Editing a minibinder against a Bacteroidaceae SMI1/KNR4 family protein

The binder covered a stretch of helices, strands and loops on its target, an SMI1/KNR4 family protein from Bacteroidaceae. This surface mixed aromatic side chains with charged ones, many of them acidic, and the 94-residue minibinder faced it with its second and third helices.

Target sequence: MEELRIIGKPTIYGDLDFLDRFSFTNGRKFPTSYQKFVKRFGYGRVLGEWFIYIPMGDYGDSWNIRSEEIRSTYYDDVIQGELWFDLEPDGTIEIVKQLVPFAQSENGYYLFWNIASQPIINEFDIYITDFRGLGVRKVATSIDELIDKMIDKNRFNEVMPLFCQEPYSPIFECIEELH

Starting binder: MSEEEIMQKLLRKVKEKSLKEVDELLEEAKYNYHRRKDIYKFLQIMQKGMKELFRDLKKEGLDSKEIRKFIPTEAAEFAEKAHKEFMKELDKIR

Predicted starting complex, target first:
Amino acid sequence: MEELRIIGKPTIYGDLDFLDRFSFTNGRKFPTSYQKFVKRFGYGRVLGEWFIYIPMGDYGDSWNIRSEEIRSTYYDDVIQGELWFDLEPDGTIEIVKQLVPFAQSENGYYLFWNIASQPIINEFDIYITDFRGLGVRKVATSIDELIDKMIDKNRFNEVMPLFCQEPYSPIFECIEELH
Amino acid sequence: MSEEEIMQKLLRKVKEKSLKEVDELLEEAKYNYHRRKDIYKFLQIMQKGMKELFRDLKKEGLDSKEIRKFIPTEAAEFAEKAHKEFMKELDKIR
């Protein structure tokens, strides 16, 4: 994993006991790359515009709250057969049923784990879509790989669409107080 | 009316409704500013509009494949423009 330059002081790490003990309904745990990310950086702004949500109990940006909000505002209608967005190239109804959100950008992109997958031991395939419904794409096999792609001028379009001209800055801006 | 004309008419209705909701969000943000929450609500307004557009086009009998081509092409341009303007206006409130 490329080193992110830390701006500020890592302060808010969230509920680390929950991070360690949580299991999805299929018995899988949070992926190793996520656990390492949370323990190293905590909560903050990633790559200049992204938030990787972490477990923070009842705080509004806690992973358990934001994950459900993204899922309910975005995918519940898929199950009802009101598919308003493109599944191509990598999405299917079966995959969408297994997607669990974990990150969001200020530009309306969303990142998900396919919790039915195991491309690497204790990892999930990572999928991206956006608020405009431009499709569902498999983009990485770990958070480490995802970040490496997003900061690399030769690989960032493996994650972000071609009209995005520049890779992200390799920074993590720490949030030191919850408001 | 042609399929294209139906799609453009319904898109225009959704654009007008979505912009009204965005204006209301911006007015409320002047009194209760919270950057991340305001961005989340903007994205929800846009997604709700796209869901409504899809539903309305389906009721007109259009094929789901044609709708999925249309929405990302036409609604995405609107959503991008609206997003840029929203972020600009939101930054003025700080």
């Amino acid at each position: 994993m490329e080193e992110l330059r830390i701006i500020g002081k890592p302060t808010i790490y969230g509920d680390l006991d929950f991070l360690d003990r949580f299991s999805f309904t299929n018995g899988r745990k949070f992926p190793t790359s996520y656990q390492k990310f949370v323990k190293r950086f905590g909560y903050g702004r990633v790559l200049g515009e992204w938030f990787i949500y972490i477990p923070m109990g009842d705080y509004g940006d806690s992973w358990n709250i934001r994950s459900e909000e993204i899922r309910s505002t975005y995918y519940d209608d898929v199950i009802q057969g009101e598919l308003w967005f493109d599944l191509e190239p990598d999405g299917t109804i079966e995959i969408v049923k297994q997607l669990v959100p974990f990150a969001q950008s200020e530009n309306g992109y969303y990142l998900f784990w396919n919790i039915a997958s195991q491309p690497i031991i204790n990892e999930f395939d990572i999928y991206i879509t956006d608020f405009r419904g431009l499709g569902v794409r498999k983009v990485a096999t770990s958070i480490d790989e995802l970040i490496d792609k997003m900061i690399d001028k030769n690989r960032f379009n493996e994650v972000m669409p071609l009209f995005c001209q520049e890779p992200y800055s390799p920074i993590f801006e720490c949030i030191e107080e919850l408001h | 009316m042609s399929e294209e004309e139906i799609m453009q008419k319904l898109l225009r209705k959704v654009k007008e409704k979505s912009l009204k909701e965005v204006d209301e969000l911006l007015e409320e943000a002047k009194y209760n500013y919270h950057r991340r929450k305001d961005i989340y609500k903007f994205l929800q307004i846009m997604q709700k509009g796209m869901k409504e557009l899809f539903r309305d086009l389906k009721k007109e009998g259009l094929d789901s494949k044609e709708i999925r081509k249309f929405i990302p092409t036409e609604a995405a341009e609107f959503a991008e423009k609206a997003h840029k303007e929203f972020m600009k206006e939101l930054d003025k409130i700080r």

All structures and changes in binding described here were computed, and none was measured. Each mutant was made from, and compared with, the best design so far, called the template. Every edit was in the binder.

The first mutant combined Ile39 to His with His83 to Arg and was predicted to bind more weakly. His39 gained a hydrogen bond to the backbone of target Glu106, while Arg83 gave up that bond for one to target Asn107. Binder Tyr40 also lost its hydrogen bond to target Tyr53. These exchanges did not clearly explain the decline.

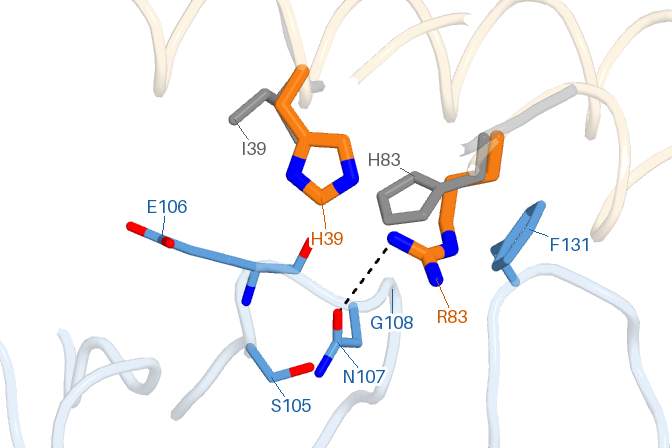
Ile39 to His and His83 to Arg by target Glu106, Asn107 and Phe131, with old side chains gray, new ones orange and target residues blue. The close-ups each come from a single predicted structure, whose polar contacts are dashed; the text goes by what most predictions agree on, which may be fewer bonds.

Arg35 to Gln, together with Lys51 to Arg, made binding much less likely, by the model. On helix 2, Arg35 had formed a salt bridge with target Glu106, despite lying near the positive target Arg45; neutral Gln35 found no lasting partner. Arg51 kept the lysine's salt bridge to target Asp77 but lost its hydrogen bond to the backbone of target Thr73.

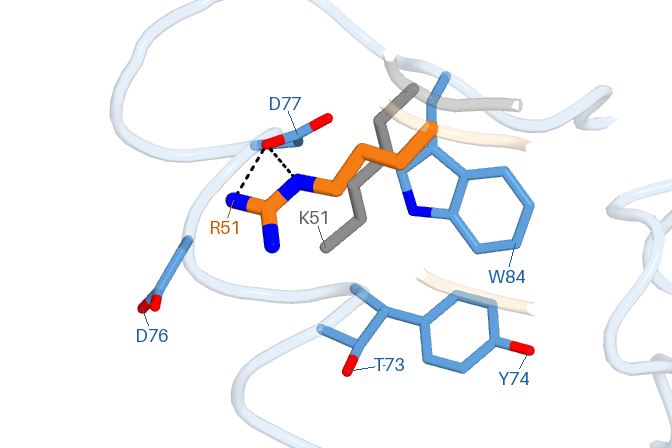
Lys51 to Arg near target Thr73, Asp77 and Trp84.

With Arg35 to His and Gln44 to Asn, predicted binding was far weaker. Position 44 had no stable contact before or after, whereas His35 lost the salt bridge to target Glu106. Losing that charge pair was the probable cause, though neither edit was tested alone.

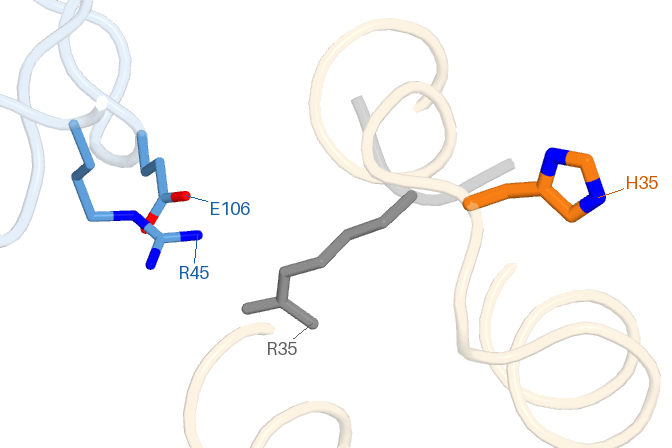
Arg35 to His near target Arg45 and Glu106.

Pairing Lys51 to Tyr with Ala76 to Glu left the binder much less likely to bind, by the model. No reliable placement on the target emerged, so the new contacts were unknown. Tyrosine could not replace the lysine's charge opposite target Asp77, and glutamate may have been too large where Ala76 had rested against target Arg132.

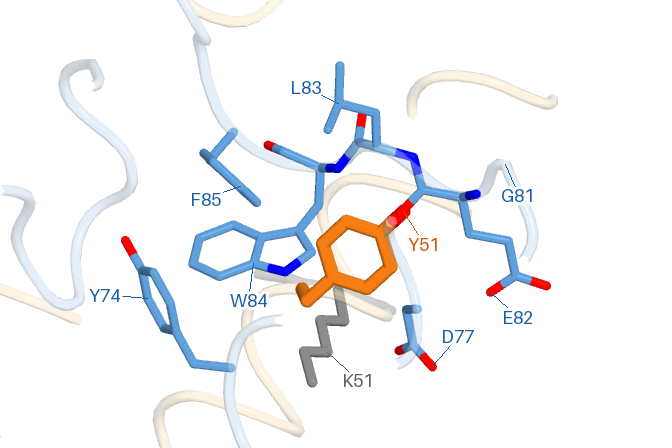
Lys51 to Tyr, overlaid on the template's pose, near target Asp77 and Trp84.

The mutant with Arg36 to Ser and Ile39 to Phe was predicted to bind far more weakly, and its position on the target was also uncertain. Arg36 had touched target Phe51, Tyr59 and Asp61, and Ile39 had lain against target Glu106. Serine offered little packing surface and phenylalanine added bulk, so either might have been responsible.

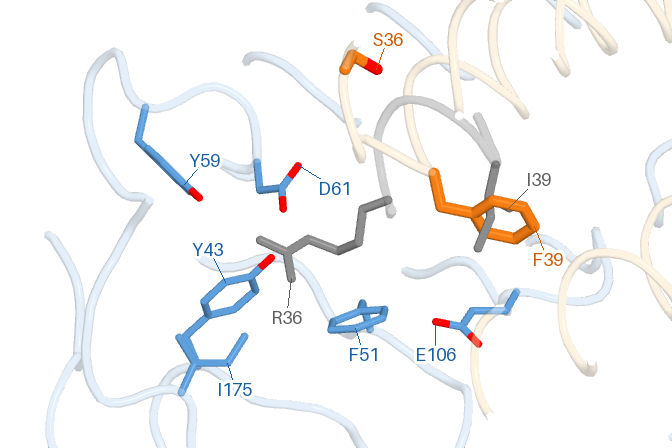
Arg36 to Ser and Ile39 to Phe, overlaid on the template's pose, near target Phe51, Asp61 and Glu106.

Arg36 to Pro with His83 to Gln gave tighter predicted binding and became the template. Pro36 still touched target Phe51, and binder His34 took over the arginine's polar partners, target Tyr59 and Asp61. Proline often fits well near the start of a helix and may have steadied helix 2. On helix 3, Gln83 kept the hydrogen bond to the backbone of target Glu106, added one to Asn107 and reached Phe131.

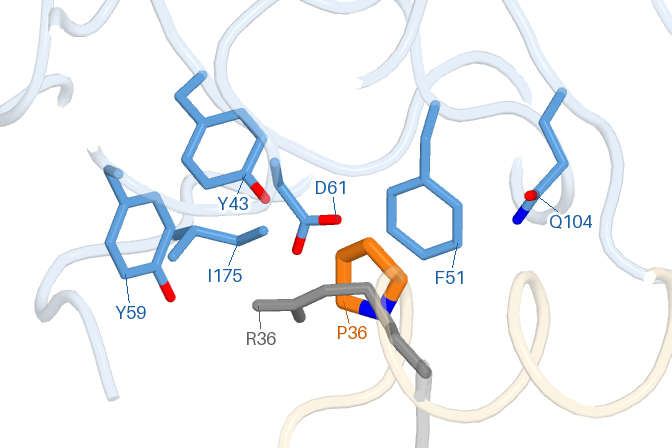
Arg36 to Pro near target Phe51, Tyr59 and Asp61.

Next came Pro36 to Leu and Leu43 to Ile, which the model rated less likely to bind. Leu36 retained contact with target Phe51, but binder His34 lost its hydrogen bonds. Ile43 stayed against target Gln104, Gly108 and Tyr110 yet no longer met Phe131, perhaps because isoleucine branches closer to the backbone.

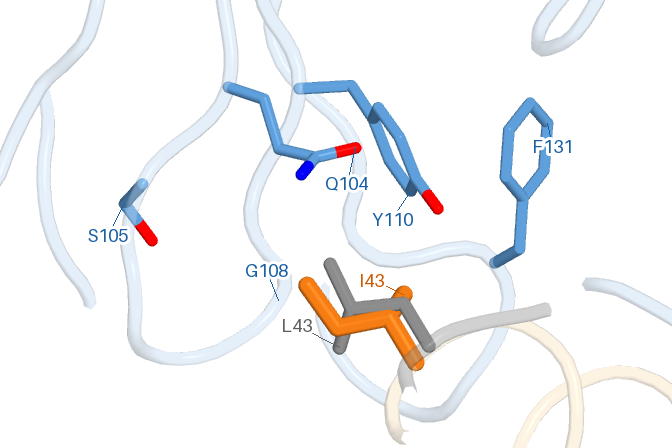
Leu43 to Ile among target Gln104, Gly108, Tyr110 and Phe131.

Met87 to Tyr, on helix 3, weakened predicted binding sharply. Both side chains lay against target Glu106, but binder Arg35 lost packing with target Phe51 and Glu106, and binder Leu43 with target Tyr110. The rigid ring may have displaced neighbours that flexible methionine had accommodated.

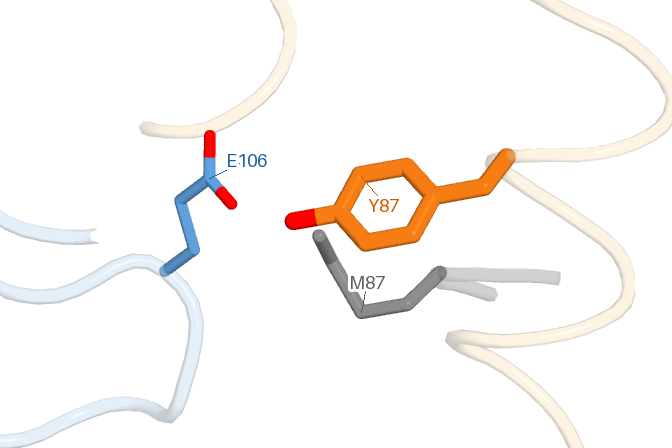
Met87 to Tyr beside target Glu106.

After His34 to Val, in the loop before helix 2, the binder was predicted to bind more tightly, and this became the template. Valine gave up the hydrogen bonds to target Tyr59 and Asp61 and kept only the contact with target His179. The contacts offered no explanation for the gain, but those bonds were evidently dispensable.

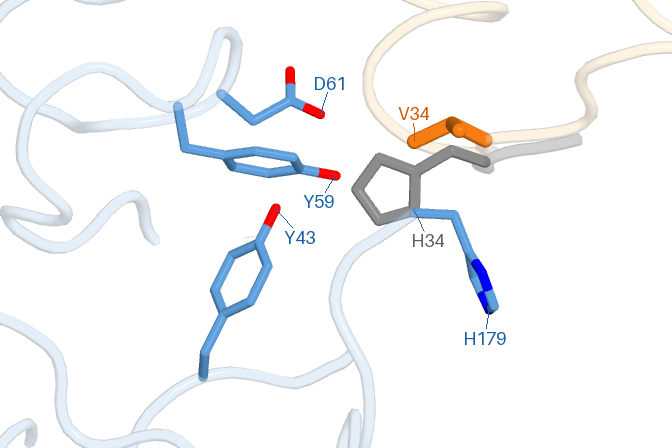
His34 to Val near target Tyr59, Asp61 and His179.

Lys51 to Arg with Pro72 to Arg was more likely to bind, by the model, and both edits were carried forward. Pro72 had only grazed target Leu134, whereas Arg72 formed a salt bridge with target Asp86. Arg51 lost target Thr73 but held Asp77 and Trp84, and binder Arg68 and Ile71 now also met that tryptophan. The added charge pair plausibly helped, although the edits were not separated. The result also pointed to Gln35 as the problem in the earlier Arg51 mutant.

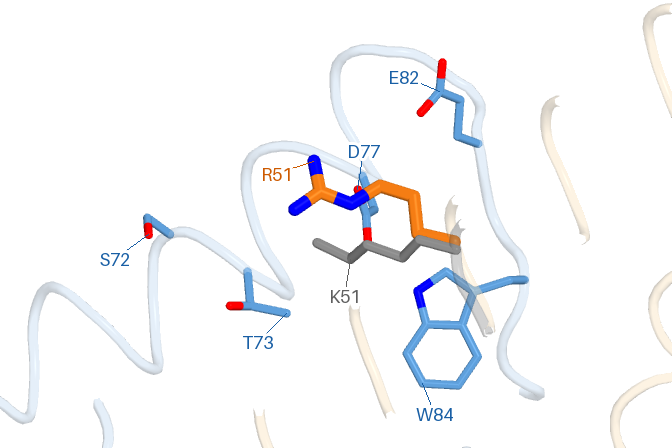
Lys51 to Arg beside target Thr73, Asp77 and Trp84.

Predicted binding became much weaker with Tyr40 to Arg. The ring had lain against target Arg66 and Ile70. Arginine gained a salt bridge to target Asp61, but lost Ile70 and put a positive charge beside Arg66, which probably outweighed the new bridge.

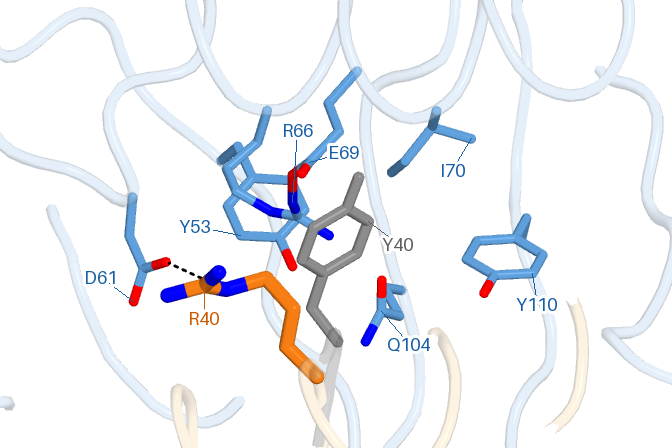
Tyr40 to Arg near target Asp61, Arg66 and Ile70.

Phe42 to Tyr made the binder far less likely to bind, by the model. Phe42 had touched target Phe131, while Tyr42 made no lasting target contact, and contacts around binder Val34 and Arg35 shifted. The added hydroxyl may have suited this nonpolar spot poorly.

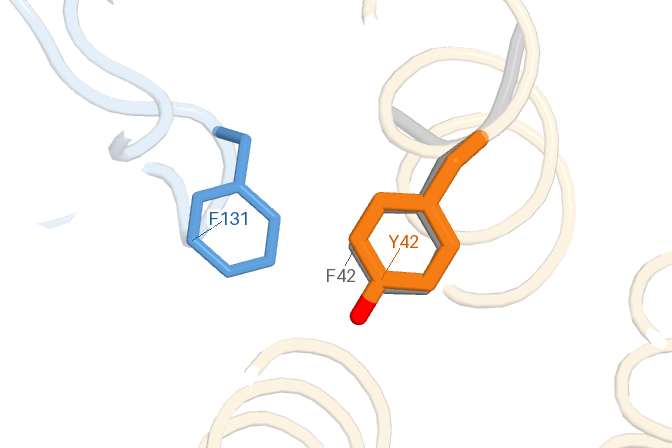
Phe42 to Tyr beside target Phe131.

A mutant carrying Arg51 to Leu and Met87 to Asp was predicted to bind much more weakly. Leu51 kept target Trp84 but lost the salt bridge to Asp77, which passed to binder Arg55. Asp87 lost the methionine's contact with target Glu106, possibly through repulsion between the two acids.

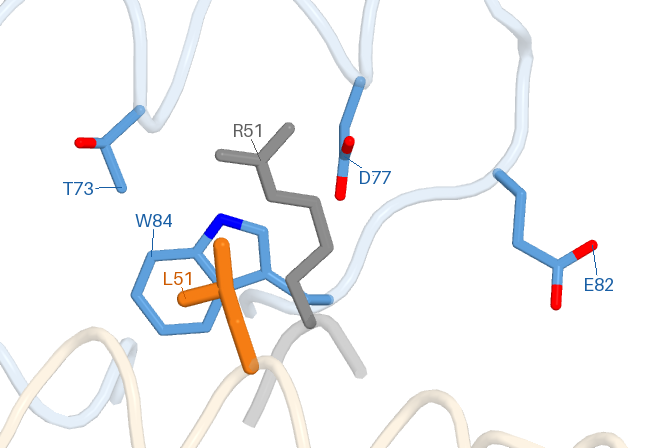
Arg51 to Leu near target Asp77 and Trp84.

Arg55 to Lys plus Glu80 to Met left predicted binding about the same, and the template stayed. Lys55 lost the salt bridge to target Glu82, and Met80 replaced the one to target Arg132 with simple packing. Neither bridge appeared essential, perhaps because water competes well for such charges.

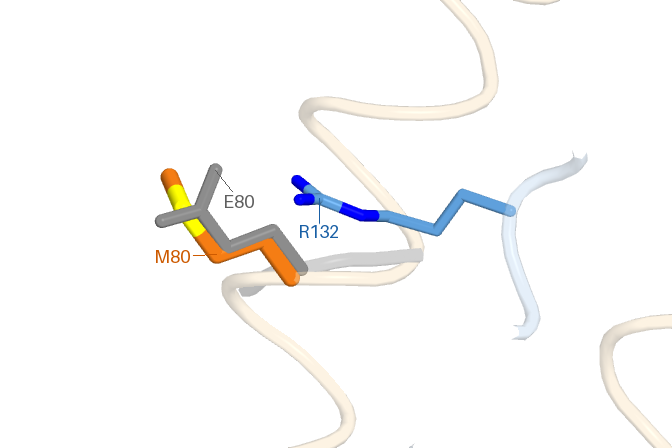
Glu80 to Met beside target Arg132.

Arg55 to Gln was about as likely to bind as the template, by the model, and was not kept. Glutamine only brushed target Glu82, again suggesting that this salt bridge contributed little.

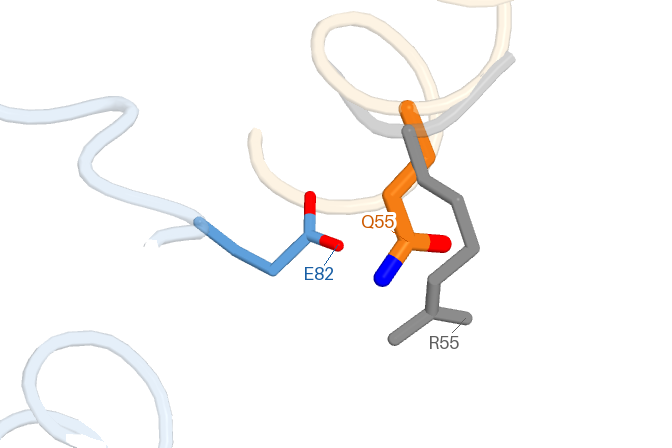
Arg55 to Gln beside target Glu82.

The reversal Gln83 to His hardly changed predicted binding, so Gln83 remained. Histidine kept the hydrogen bond to the backbone of target Glu106, but lost the one to Asn107 and the contact with Phe131. This suggested that Pro36 had supplied more of their earlier joint gain.

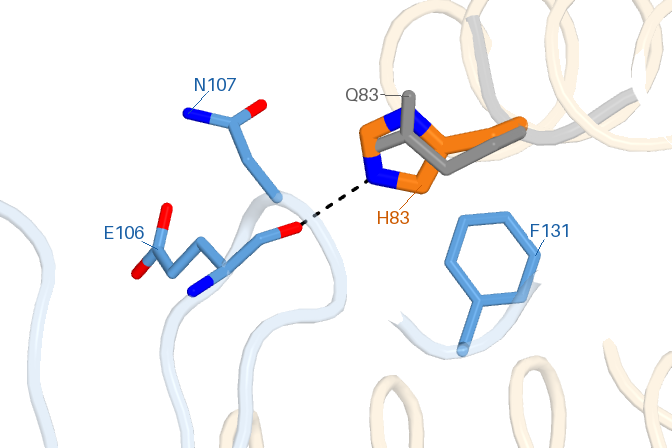
Gln83 to His near target Glu106, Asn107 and Phe131.

With Arg55 to Trp, predicted binding was essentially unchanged, as was the template. The ring lay against target Glu82, while binder Lys58 supplied a replacement salt bridge. Position 55 thus tolerated very different side chains.

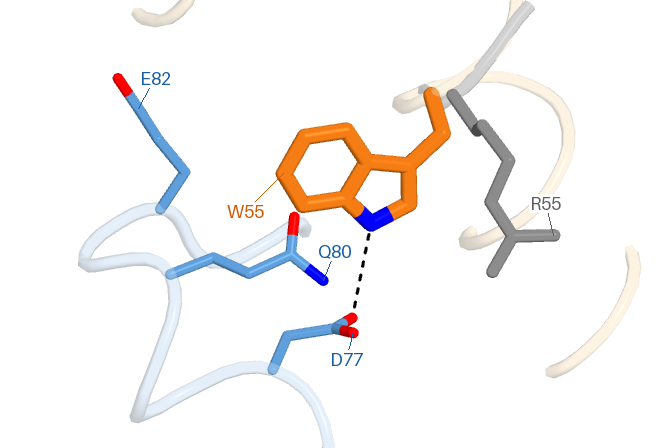
Arg55 to Trp near target Asp77 and Glu82.

Ile39 to Tyr and Ile71 to Tyr together were predicted to bind far more weakly. Tyr39 kept target Glu106 and reached target Phe51, which binder Arg35 no longer touched, while Tyr71 remained on target Trp84. The larger rings may have crowded sites that isoleucine already filled.

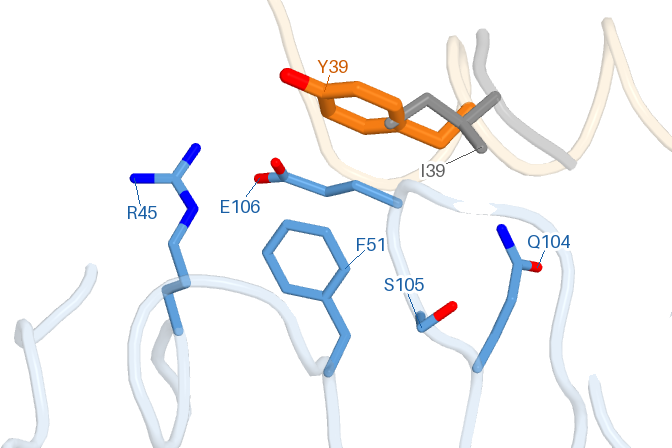
Ile39 to Tyr near target Phe51 and Glu106.

The best design carried His34 to Val, Arg36 to Pro, Lys51 to Arg, Pro72 to Arg and His83 to Gln. It was predicted to bind far more tightly than the start, with a confidently modelled interface.

Final binder: MSEEEIMQKLLRKVKEKSLKEVDELLEEAKYNYVRPKDIYKFLQIMQKGMRELFRDLKKEGLDSKEIRKFIRTEAAEFAEKAQKEFMKELDKIR

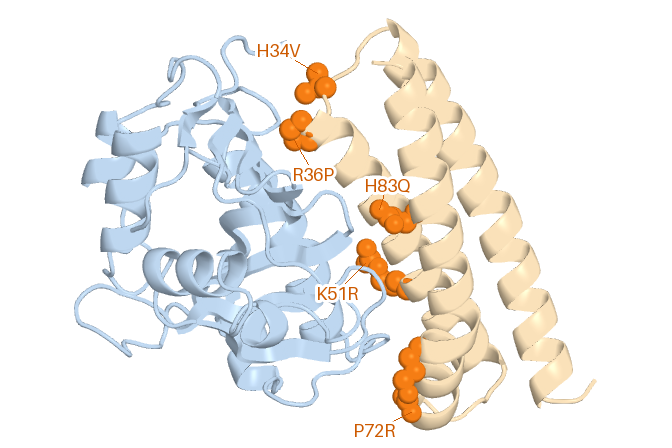
The final complex, with the target pale blue, the binder pale orange and the changed side chains as orange spheres.

The predictions favored a largely nonpolar face over target Phe131 and Trp84. Binder Phe42, Leu43 and Met46 covered the first, and Met50, Phe54 and Ile71 the second, with Gln47 touching both. Around this face they favored positive binder residues at 35, 51 and 72, opposite target Glu106, Asp77 and Asp86, and an uncharged ring at 40 against target Arg66 and Ile70. Binder Val34, Pro36, Ile39 and Met87 suited the end near target His179, Phe51 and Glu106. Binder position 83 accepted glutamine or histidine as a backbone hydrogen-bond partner, and position 55 was permissive.

The clearest things to avoid were arginine at binder position 40 and tyrosine at 42 or 87. Paired edits also argued, less directly, against removing the charge at 35 or 51 and against aromatic rings at 39.